Mutating a nanobody against toluene-4-monooxygenase system protein D

The surface this nanobody covers on toluene-4-monooxygenase system protein D, a bacterial protein, is built from two helices, the loops that follow them and some neighbouring strand. It is rich in acidic residues, with a few hydrophobic side chains among them. All structures and binding outcomes described here come from computation, not from experiment.

Target sequence: MTLHAKYSGQNDPNEALHNNNVGPVVRAGDVAHAVVEAAEIDNPDKEIIVDDKLAYVRVMAEDELILKRETLEECLGRPFRMQDLEVNLSSFAGQIEMDSDRVRFYFKHHI

Starting nanobody: QVQLQESGGGLVQAGGSLRLSCAASGNIYRLRVMGWYRQAPGKEREFVAAISRTGYTKYADSVKGRFTISRDNAKNTVYLQMNSLKPEDTAVYYCASPSRRYWGQGTQVTVSS

Predicted complex (target, then binder):
């Protein structure tokens, strides 16, 4: 019987499927670019993971990712409302809290 | 692969000024936000300033009004103008790429009283 993942610190081959990455998937274009920039500016203590596809850009951080309207507006270079993000938001990972000033993506820990 | 090279550090008296530079090279098309971080002896690395591709800036509260980050996209270079320097600004200053995936080697800034 051959064991596939019995060494090298890989005790559970499914362990990589359980991560706390959260954040949006945004339609490619200038809003997506502003989202990438705002993610880095508004979350300076986080590693920001960007997966850029032809039609969409996935932007993630571990546990929490905050995007502020002011930052998105400045990175975009034109007036921006959080509703403009909603129009471009294809999906997201984690939970979402949004108001007129910011959006927060977060991982909901089980109690 | 991206390479970041800091320069411009040195010894300066309190109240003085220094200008740091960070030249980026390699596969740099995704370097949209650039930033400066610093680490003082015995302390954790802390955020100093960041600048977007379009010139939007953010500063740590401790340096607002004294430090100015700027960039020259044609040269792929980011600058940190440090004025009114204080002894507590003494640290190794690091340039960092988006996602903090790439770091320079650091440049020492020492502010004597």
């Amino acid at each position: 019987m051959t064991l596939h993942a019995k060494y090298s610190g890989q005790n559970d081959p499914n362990e990589a499927l359980h991560n706390n990455n959260v954040g949006p998937v945004v339609r490619a274009g200038d809003v997506a670019h502003a989202v990438v920039e705002a993610a880095e500016i508004d979350n300076p203590d986080k590693e920001i993971i960007v997966d850029d596809k032809l039609a969409y850009v996935r932007v993630m951080a571990e546990d929490e990712l905050i995007l502020k309207r002011e930052t998105l507006e400045e990175c975009l270079g034109r007036p921006f409302r959080m509703q403009d993000l909603e129009v471009n938001l294809s999906s997201f990972a984690g939970q979402i809290e949004m108001d007129s000033d910011r959006v927060r993506f977060y991982f909901k820990h089980h109690i | 692969q991206v390479q970041l090279q800091e320069s411009g550090g040195g010894l300066v008296q309190a109240g003085g000024s220094l200008r740091l530079s960070c030249a980026a090279s390699g596969n740099i098309y995704r370097l949209r936000v650039m930033g400066w971080y610093r680490q003082a002896p015995g302390k954790e690395r802390e955020f100093v300033a960041a600048i977007s591709r379009t010139g939007y800036t953010k500063y740590a509260d401790s340096v607002k009004g004294r430090f100015t980050i700027s960039r020259d996209n044609a040269k792929n270079t980011v600058y940190l103008q440090m004025n009114s320097l204080k002894p507590e600004d003494t640290a190794v200053y690091y340039c960092a790429s988006p996602s903090r995936r790439y770091w320079g080697q650091g440049t020492q800034v020492t502010v004597s009283s």

Residues are numbered sequentially along each chain, without an antibody numbering scheme. In the starting model, the binder's CDR1 lies against the target helix bearing H33, E37, E40 and I41. CDR2 spans that helix and a second one carrying target T71 and E74, while CDR3 and two framework residues meet the target's loop around P44 to I48. Each step mutates the reference, meaning the best design so far, and is compared with it.

The first step assesses S52R, and the variant is predicted to bind far less strongly than the reference. The binder's S52, in CDR2, only grazes target E37, I41 and C75. Arginine might seem a natural partner for an acidic surface, but the variant yields no reliable model of the complex. A plausible reading is that so long a side chain has no room between the two helices.

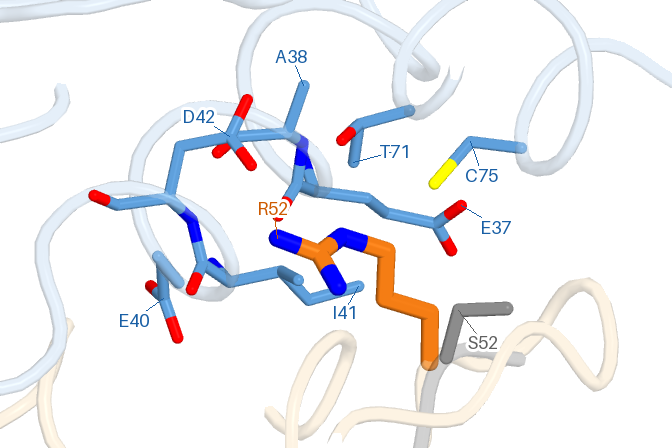
S52R laid onto the earlier pose near target E37, I41 and C75, with the old side chain gray, the new one orange and target residues blue. Dashes in these pictures mark polar contacts in a single prediction; a bond that most other predictions lack is treated as absent in the text.

For the binder carrying S52G and S99F, the predicted association is heavily disfavored relative to the reference. S99, in CDR3, hydrogen bonds to target E40 and to the backbone of I48, and also rests against I48. Phenylalanine replaces its hydroxyl with a bulky ring, while glycine removes the light contacts at binder position 52. No dependable pose emerges, and either mutation could be responsible.

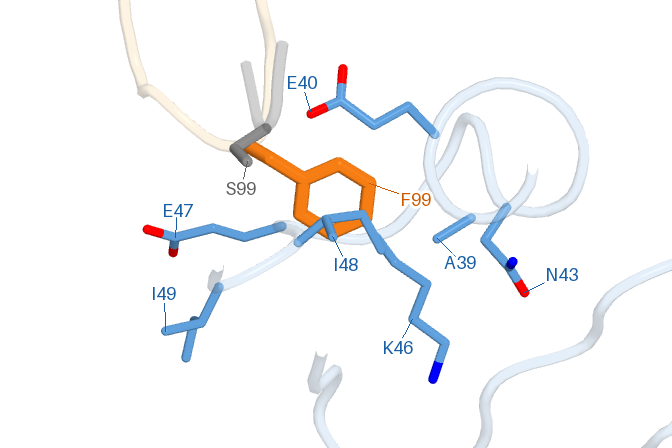
S99F laid onto the earlier pose, near target E40, E47 and I48.

For the variant with V33K and P98A, predicted affinity falls sharply. The binder's V33, in CDR1, sits against target E37, E40 and I41, and P98 in CDR3 leans on E40. Lysine offers a complementary charge but gives up valine's compact, nonpolar shape, and alanine loosens the loop. The variant cannot be placed with confidence, and the two effects cannot be separated.

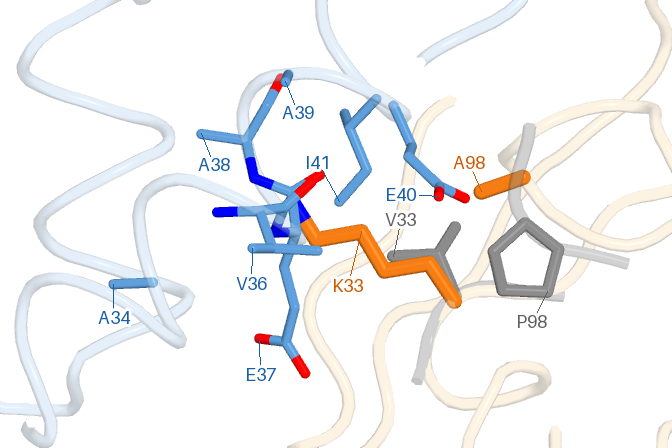
V33K and P98A laid onto the earlier pose, beside target E37, E40 and I41.

When S99N is introduced alone, the modelled complex is much weaker. Asparagine is polar too, but its amide sits farther from the backbone than serine's hydroxyl and may not reproduce the hydrogen bonds to target E40 and I48. With no trustworthy pose to inspect, that remains a guess.

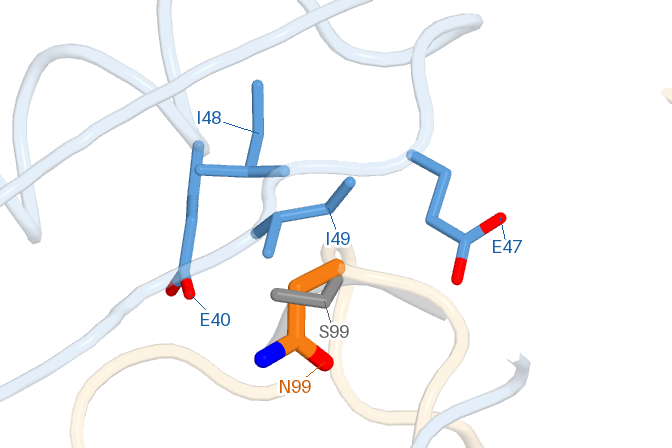
S99N with target E40, E47, I48 and I49.

If T54Y were made, the prediction is that binding would be badly compromised. The binder's T54, in CDR2, hydrogen bonds to the backbone of target E74, near the end of the second helix. The variant has no well-defined pose. Tyrosine keeps a hydroxyl but carries it at the far end of a ring, probably too far out to make the same bond.

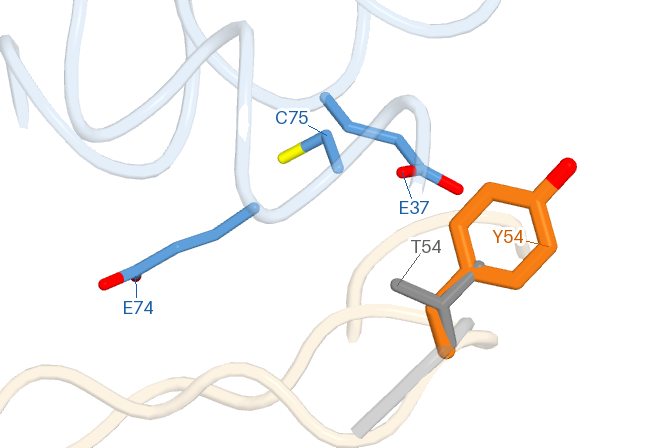
T54Y with target E37, E74 and C75.

With P98V and R101Y included, the binder is expected to underperform the reference by a wide margin. Both lie in CDR3, where P98 meets target E40 and R101 just brushes E47. The pair changes the loop's backbone preferences and removes a positive charge facing an acidic surface. Either might matter, and no credible complex is available to decide.

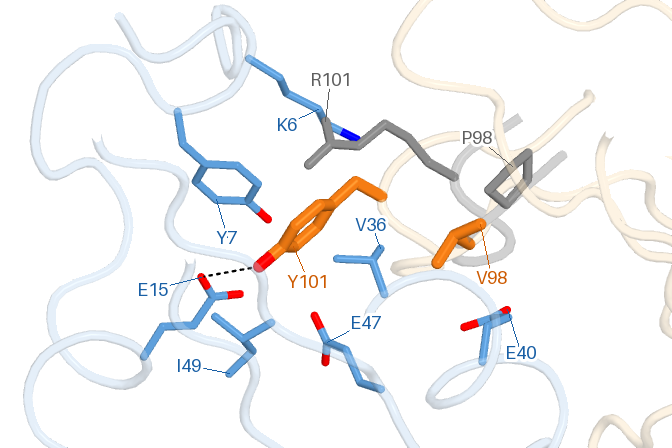
P98V and R101Y, with target residues including E40, E47 and I49.

The next step assesses T54N, and this variant is predicted to bind far more strongly than the reference. Like threonine, asparagine hydrogen bonds to the backbone of target E74, while elsewhere the binder's S99 loses its packing against I48. These contacts do not explain so large a gain. An amide may simply suit the exposed carbonyls at a helix end better than threonine or tyrosine does. T54N is carried forward into the new reference.

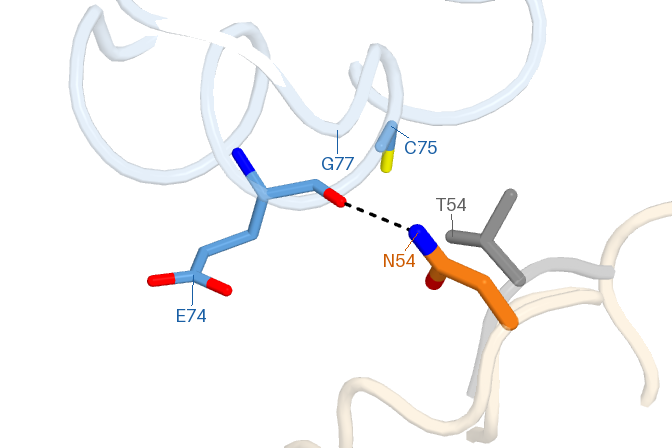
T54N with target E74, C75 and G77.

For the binder carrying R30H, the computed association is on par with the reference. R30, in CDR1, forms a salt bridge with target D52, whereas histidine makes no lasting contact. The binder's S99 meanwhile regains its packing on I48. The salt bridge appears dispensable, as solvent-exposed ion pairs often are, and the reference stays unchanged.

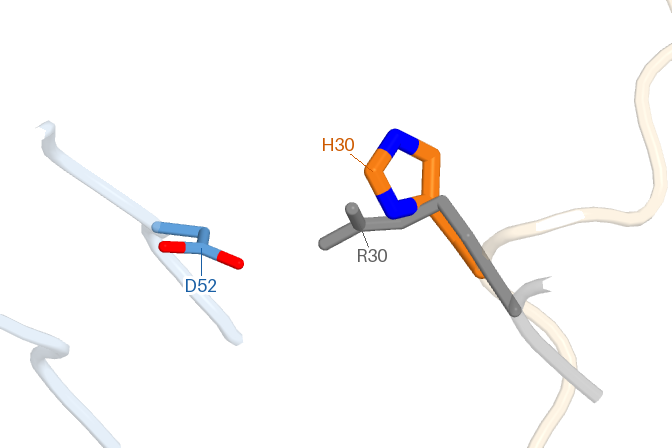
R30H with target D52.

For the K58Y variant, predicted affinity falls steeply. The binder's K58, in CDR2, lies against target I41 but also close to the like charge of target K68. Tyrosine would remove that repulsion, yet the variant finds no convincing pose. Lysine's slender, flexible chain may fit against I41 where a ring cannot, or its charge may help on a surface that is acidic overall.

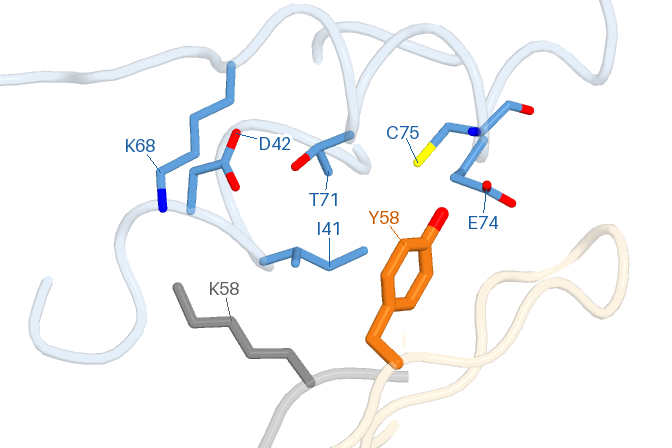
K58Y with target residues including I41, D42, K68 and E74.

When S52A and P98M are introduced together, the modelled complex is about as tight as the reference. Alanine still grazes target E37 and I41. Methionine packs against target E40 and P44, whereas proline in this reference only skims E40 and I48. The binder's V33 gains a backbone hydrogen bond to E40 and its Y37 packs on P44, but its R32 loses a hydrogen bond to target H33. The added contacts bring no net benefit, and neither mutation is kept.

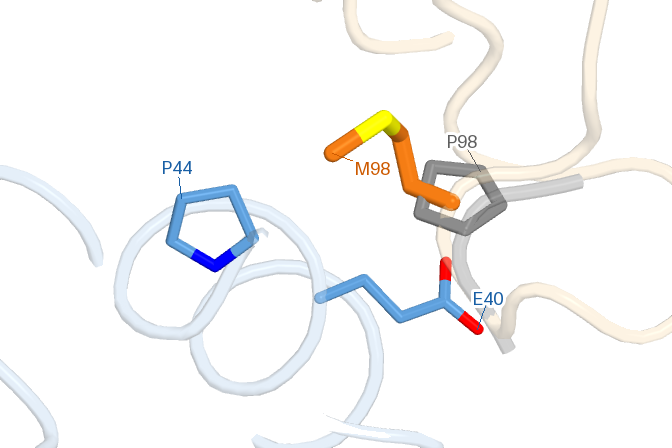
P98M with target E40 and P44.

If Y56F and P98G were made together, binding would be greatly improved, according to the prediction. In CDR2, phenylalanine covers target I41, T71 and E74 just as tyrosine does, so the ring seems sufficient for that packing. Glycine, like proline, hardly meets E40 and I48.

The contacts that change are elsewhere. The binder's S99 gains a backbone-to-backbone hydrogen bond with target I48, V33 gains a backbone bond to E40, and R32 takes over from R30 in the salt bridge to target D52. Glycine's flexibility may let CDR3 settle more closely, but neither mutation is tested alone, so the credit belongs to the pair. Both join T54N in the reference.

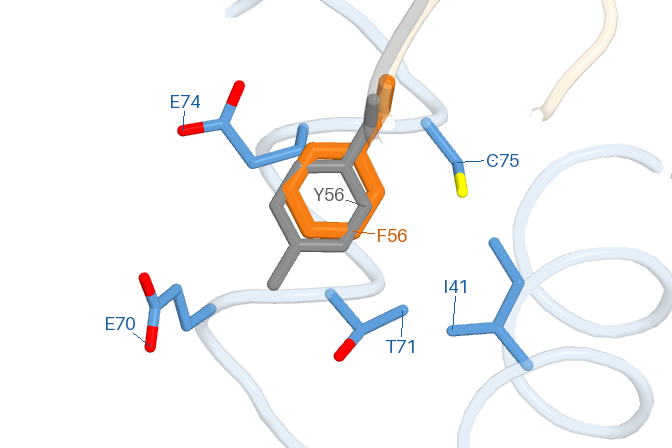
Y56F with target I41, T71, E74 and neighbouring residues.

With S52V and S99Q included, the binder is expected to underperform the reference. Valine packs on target E37 and I41, and glutamine reaches V36 and V50 while keeping the backbone bond with I48. However, the pose shifts. The binder's R32 trades its salt bridge with target D52 for one with E37 and leaves V36, and V33 loses its backbone bond to E40. The larger side chains seem to win local contacts at the expense of the overall fit, and both are dropped.

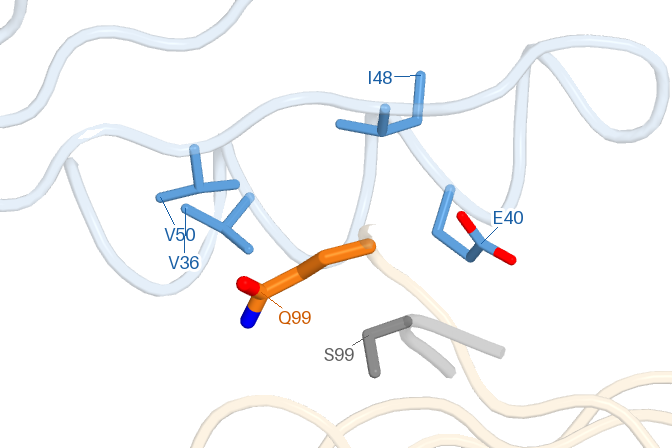
S99Q with target V36, E40, I48 and V50.

Assessed next is the variant with S52H and R100Y, which is predicted to bind much less strongly than the reference. R100, in CDR3, hydrogen bonds to the backbone of target E40, N43, P44 and K46 and rests on P44. Arginine has several donors to offer such a cluster of carbonyls, which tyrosine cannot match. Histidine also adds bulk at binder position 52. No reliable pose remains, and the loss cannot be assigned to one mutation.

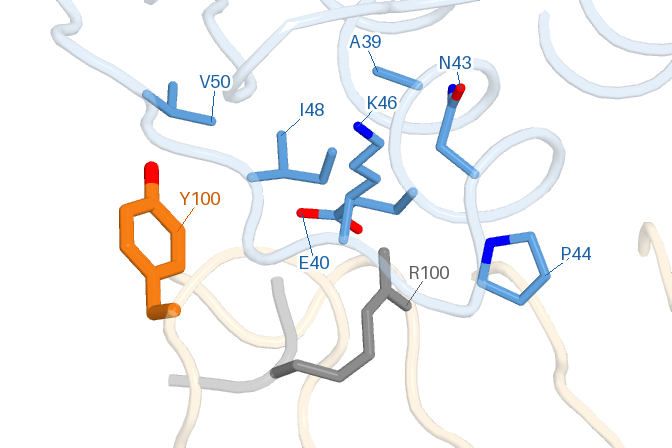
R100Y laid onto the earlier pose, near target E40, N43, P44 and K46.

For the binder carrying S99D, the predicted association is on par with the reference. Aspartate keeps both the backbone bond with target I48 and the packing against it, while the binder's R32 switches its salt bridge from target D52 to E40. This contrasts with the similarly sized asparagine, which was tried in the starting design. Position 99 now bonds through its main chain and may depend less on its side chain, though the differing backgrounds leave this uncertain. Serine stays.

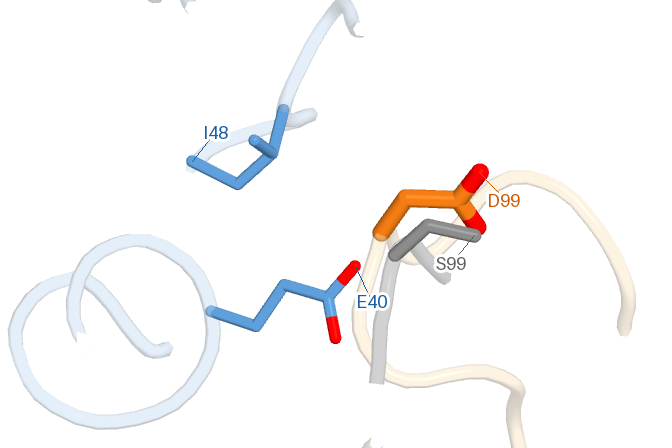
S99D with target E40 and I48.

For the V33I variant, predicted affinity drops a long way. The binder's V33 packs against target E37, E40 and I41 and makes a backbone bond to E40. Isoleucine adds only one carbon, yet no dependable complex is modelled. This suggests a close fit against the helix, consistent with the loss seen when lysine occupied this position alongside P98A.

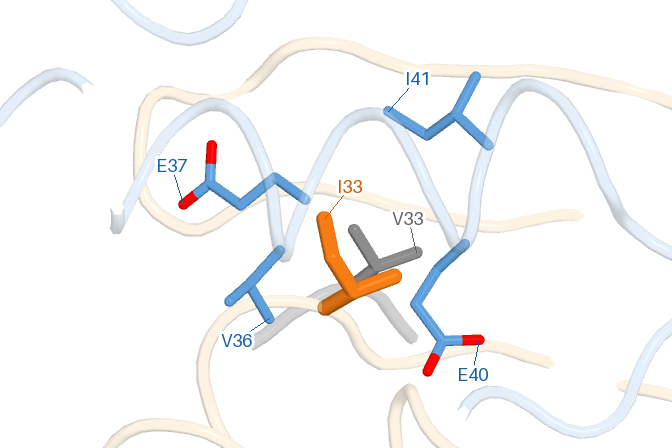
V33I with target V36, E37, E40 and I41.

When G98Y is introduced, the modelled complex is much weaker. Despite its size, tyrosine only skims target E40. The binder's S99 loses its backbone-to-backbone bond with I48 and returns to hydrogen bonds like those of the starting design, to E40 and the I48 backbone. Since methionine was tolerated earlier, bulk alone is an unlikely explanation. Glycine may instead permit a loop shape that tyrosine does not.

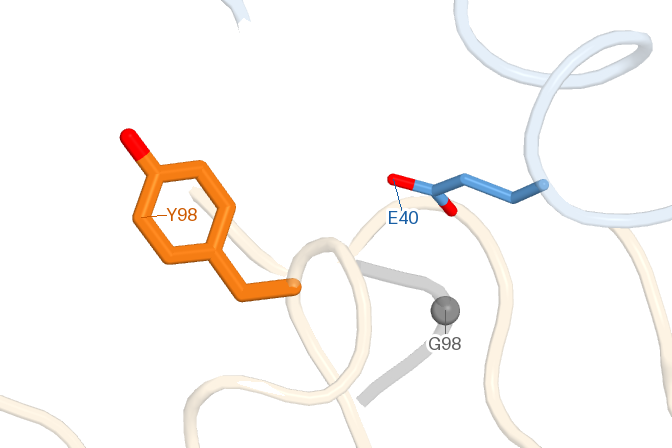
G98Y beside target E40, with the old binder laid onto the new pose.

The best design overall carries T54N, Y56F and P98G. It has a confidently modelled interface and is predicted to bind far more strongly than the starting nanobody.

Final nanobody: QVQLQESGGGLVQAGGSLRLSCAASGNIYRLRVMGWYRQAPGKEREFVAAISRNGFTKYADSVKGRFTISRDNAKNTVYLQMNSLKPEDTAVYYCASGSRRYWGQGTQVTVSS

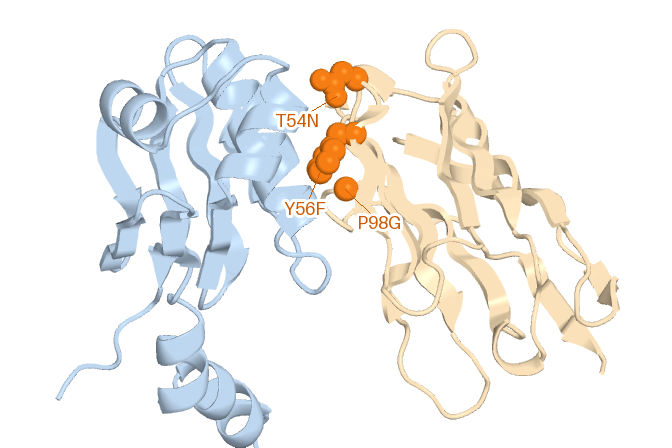
The whole final complex, with the target pale blue, the binder pale orange and side chains that differ from the start shown as orange spheres.

On this target, the predictions favor close fit and hydrogen bonds to exposed backbone. In the binder, they favor a compact valine at 33 against target E37, E40 and I41, an asparagine at 54 bonding to the backbone of target E74 and C75, and an arginine at 100 reaching the backbone from E40 to K46. Phenylalanine at 56, covering target I41, T71 and E74, is favored together with glycine at 98, and serine or aspartate at 99 then supports the main-chain bond to target I48. The best design also keeps its K58 on target I41, Y37 and F47 at P44, and R32 and R53 at E37, although only K58 among these is tested.

The predictions argue against enlarging binder position 33, going beyond serine or alanine at 52, or putting tyrosine at 54, 58 or 98. Although the surface is acidic, neither variant that adds arginine or lysine is favored, and the salt bridge from the binder's R30 appears expendable.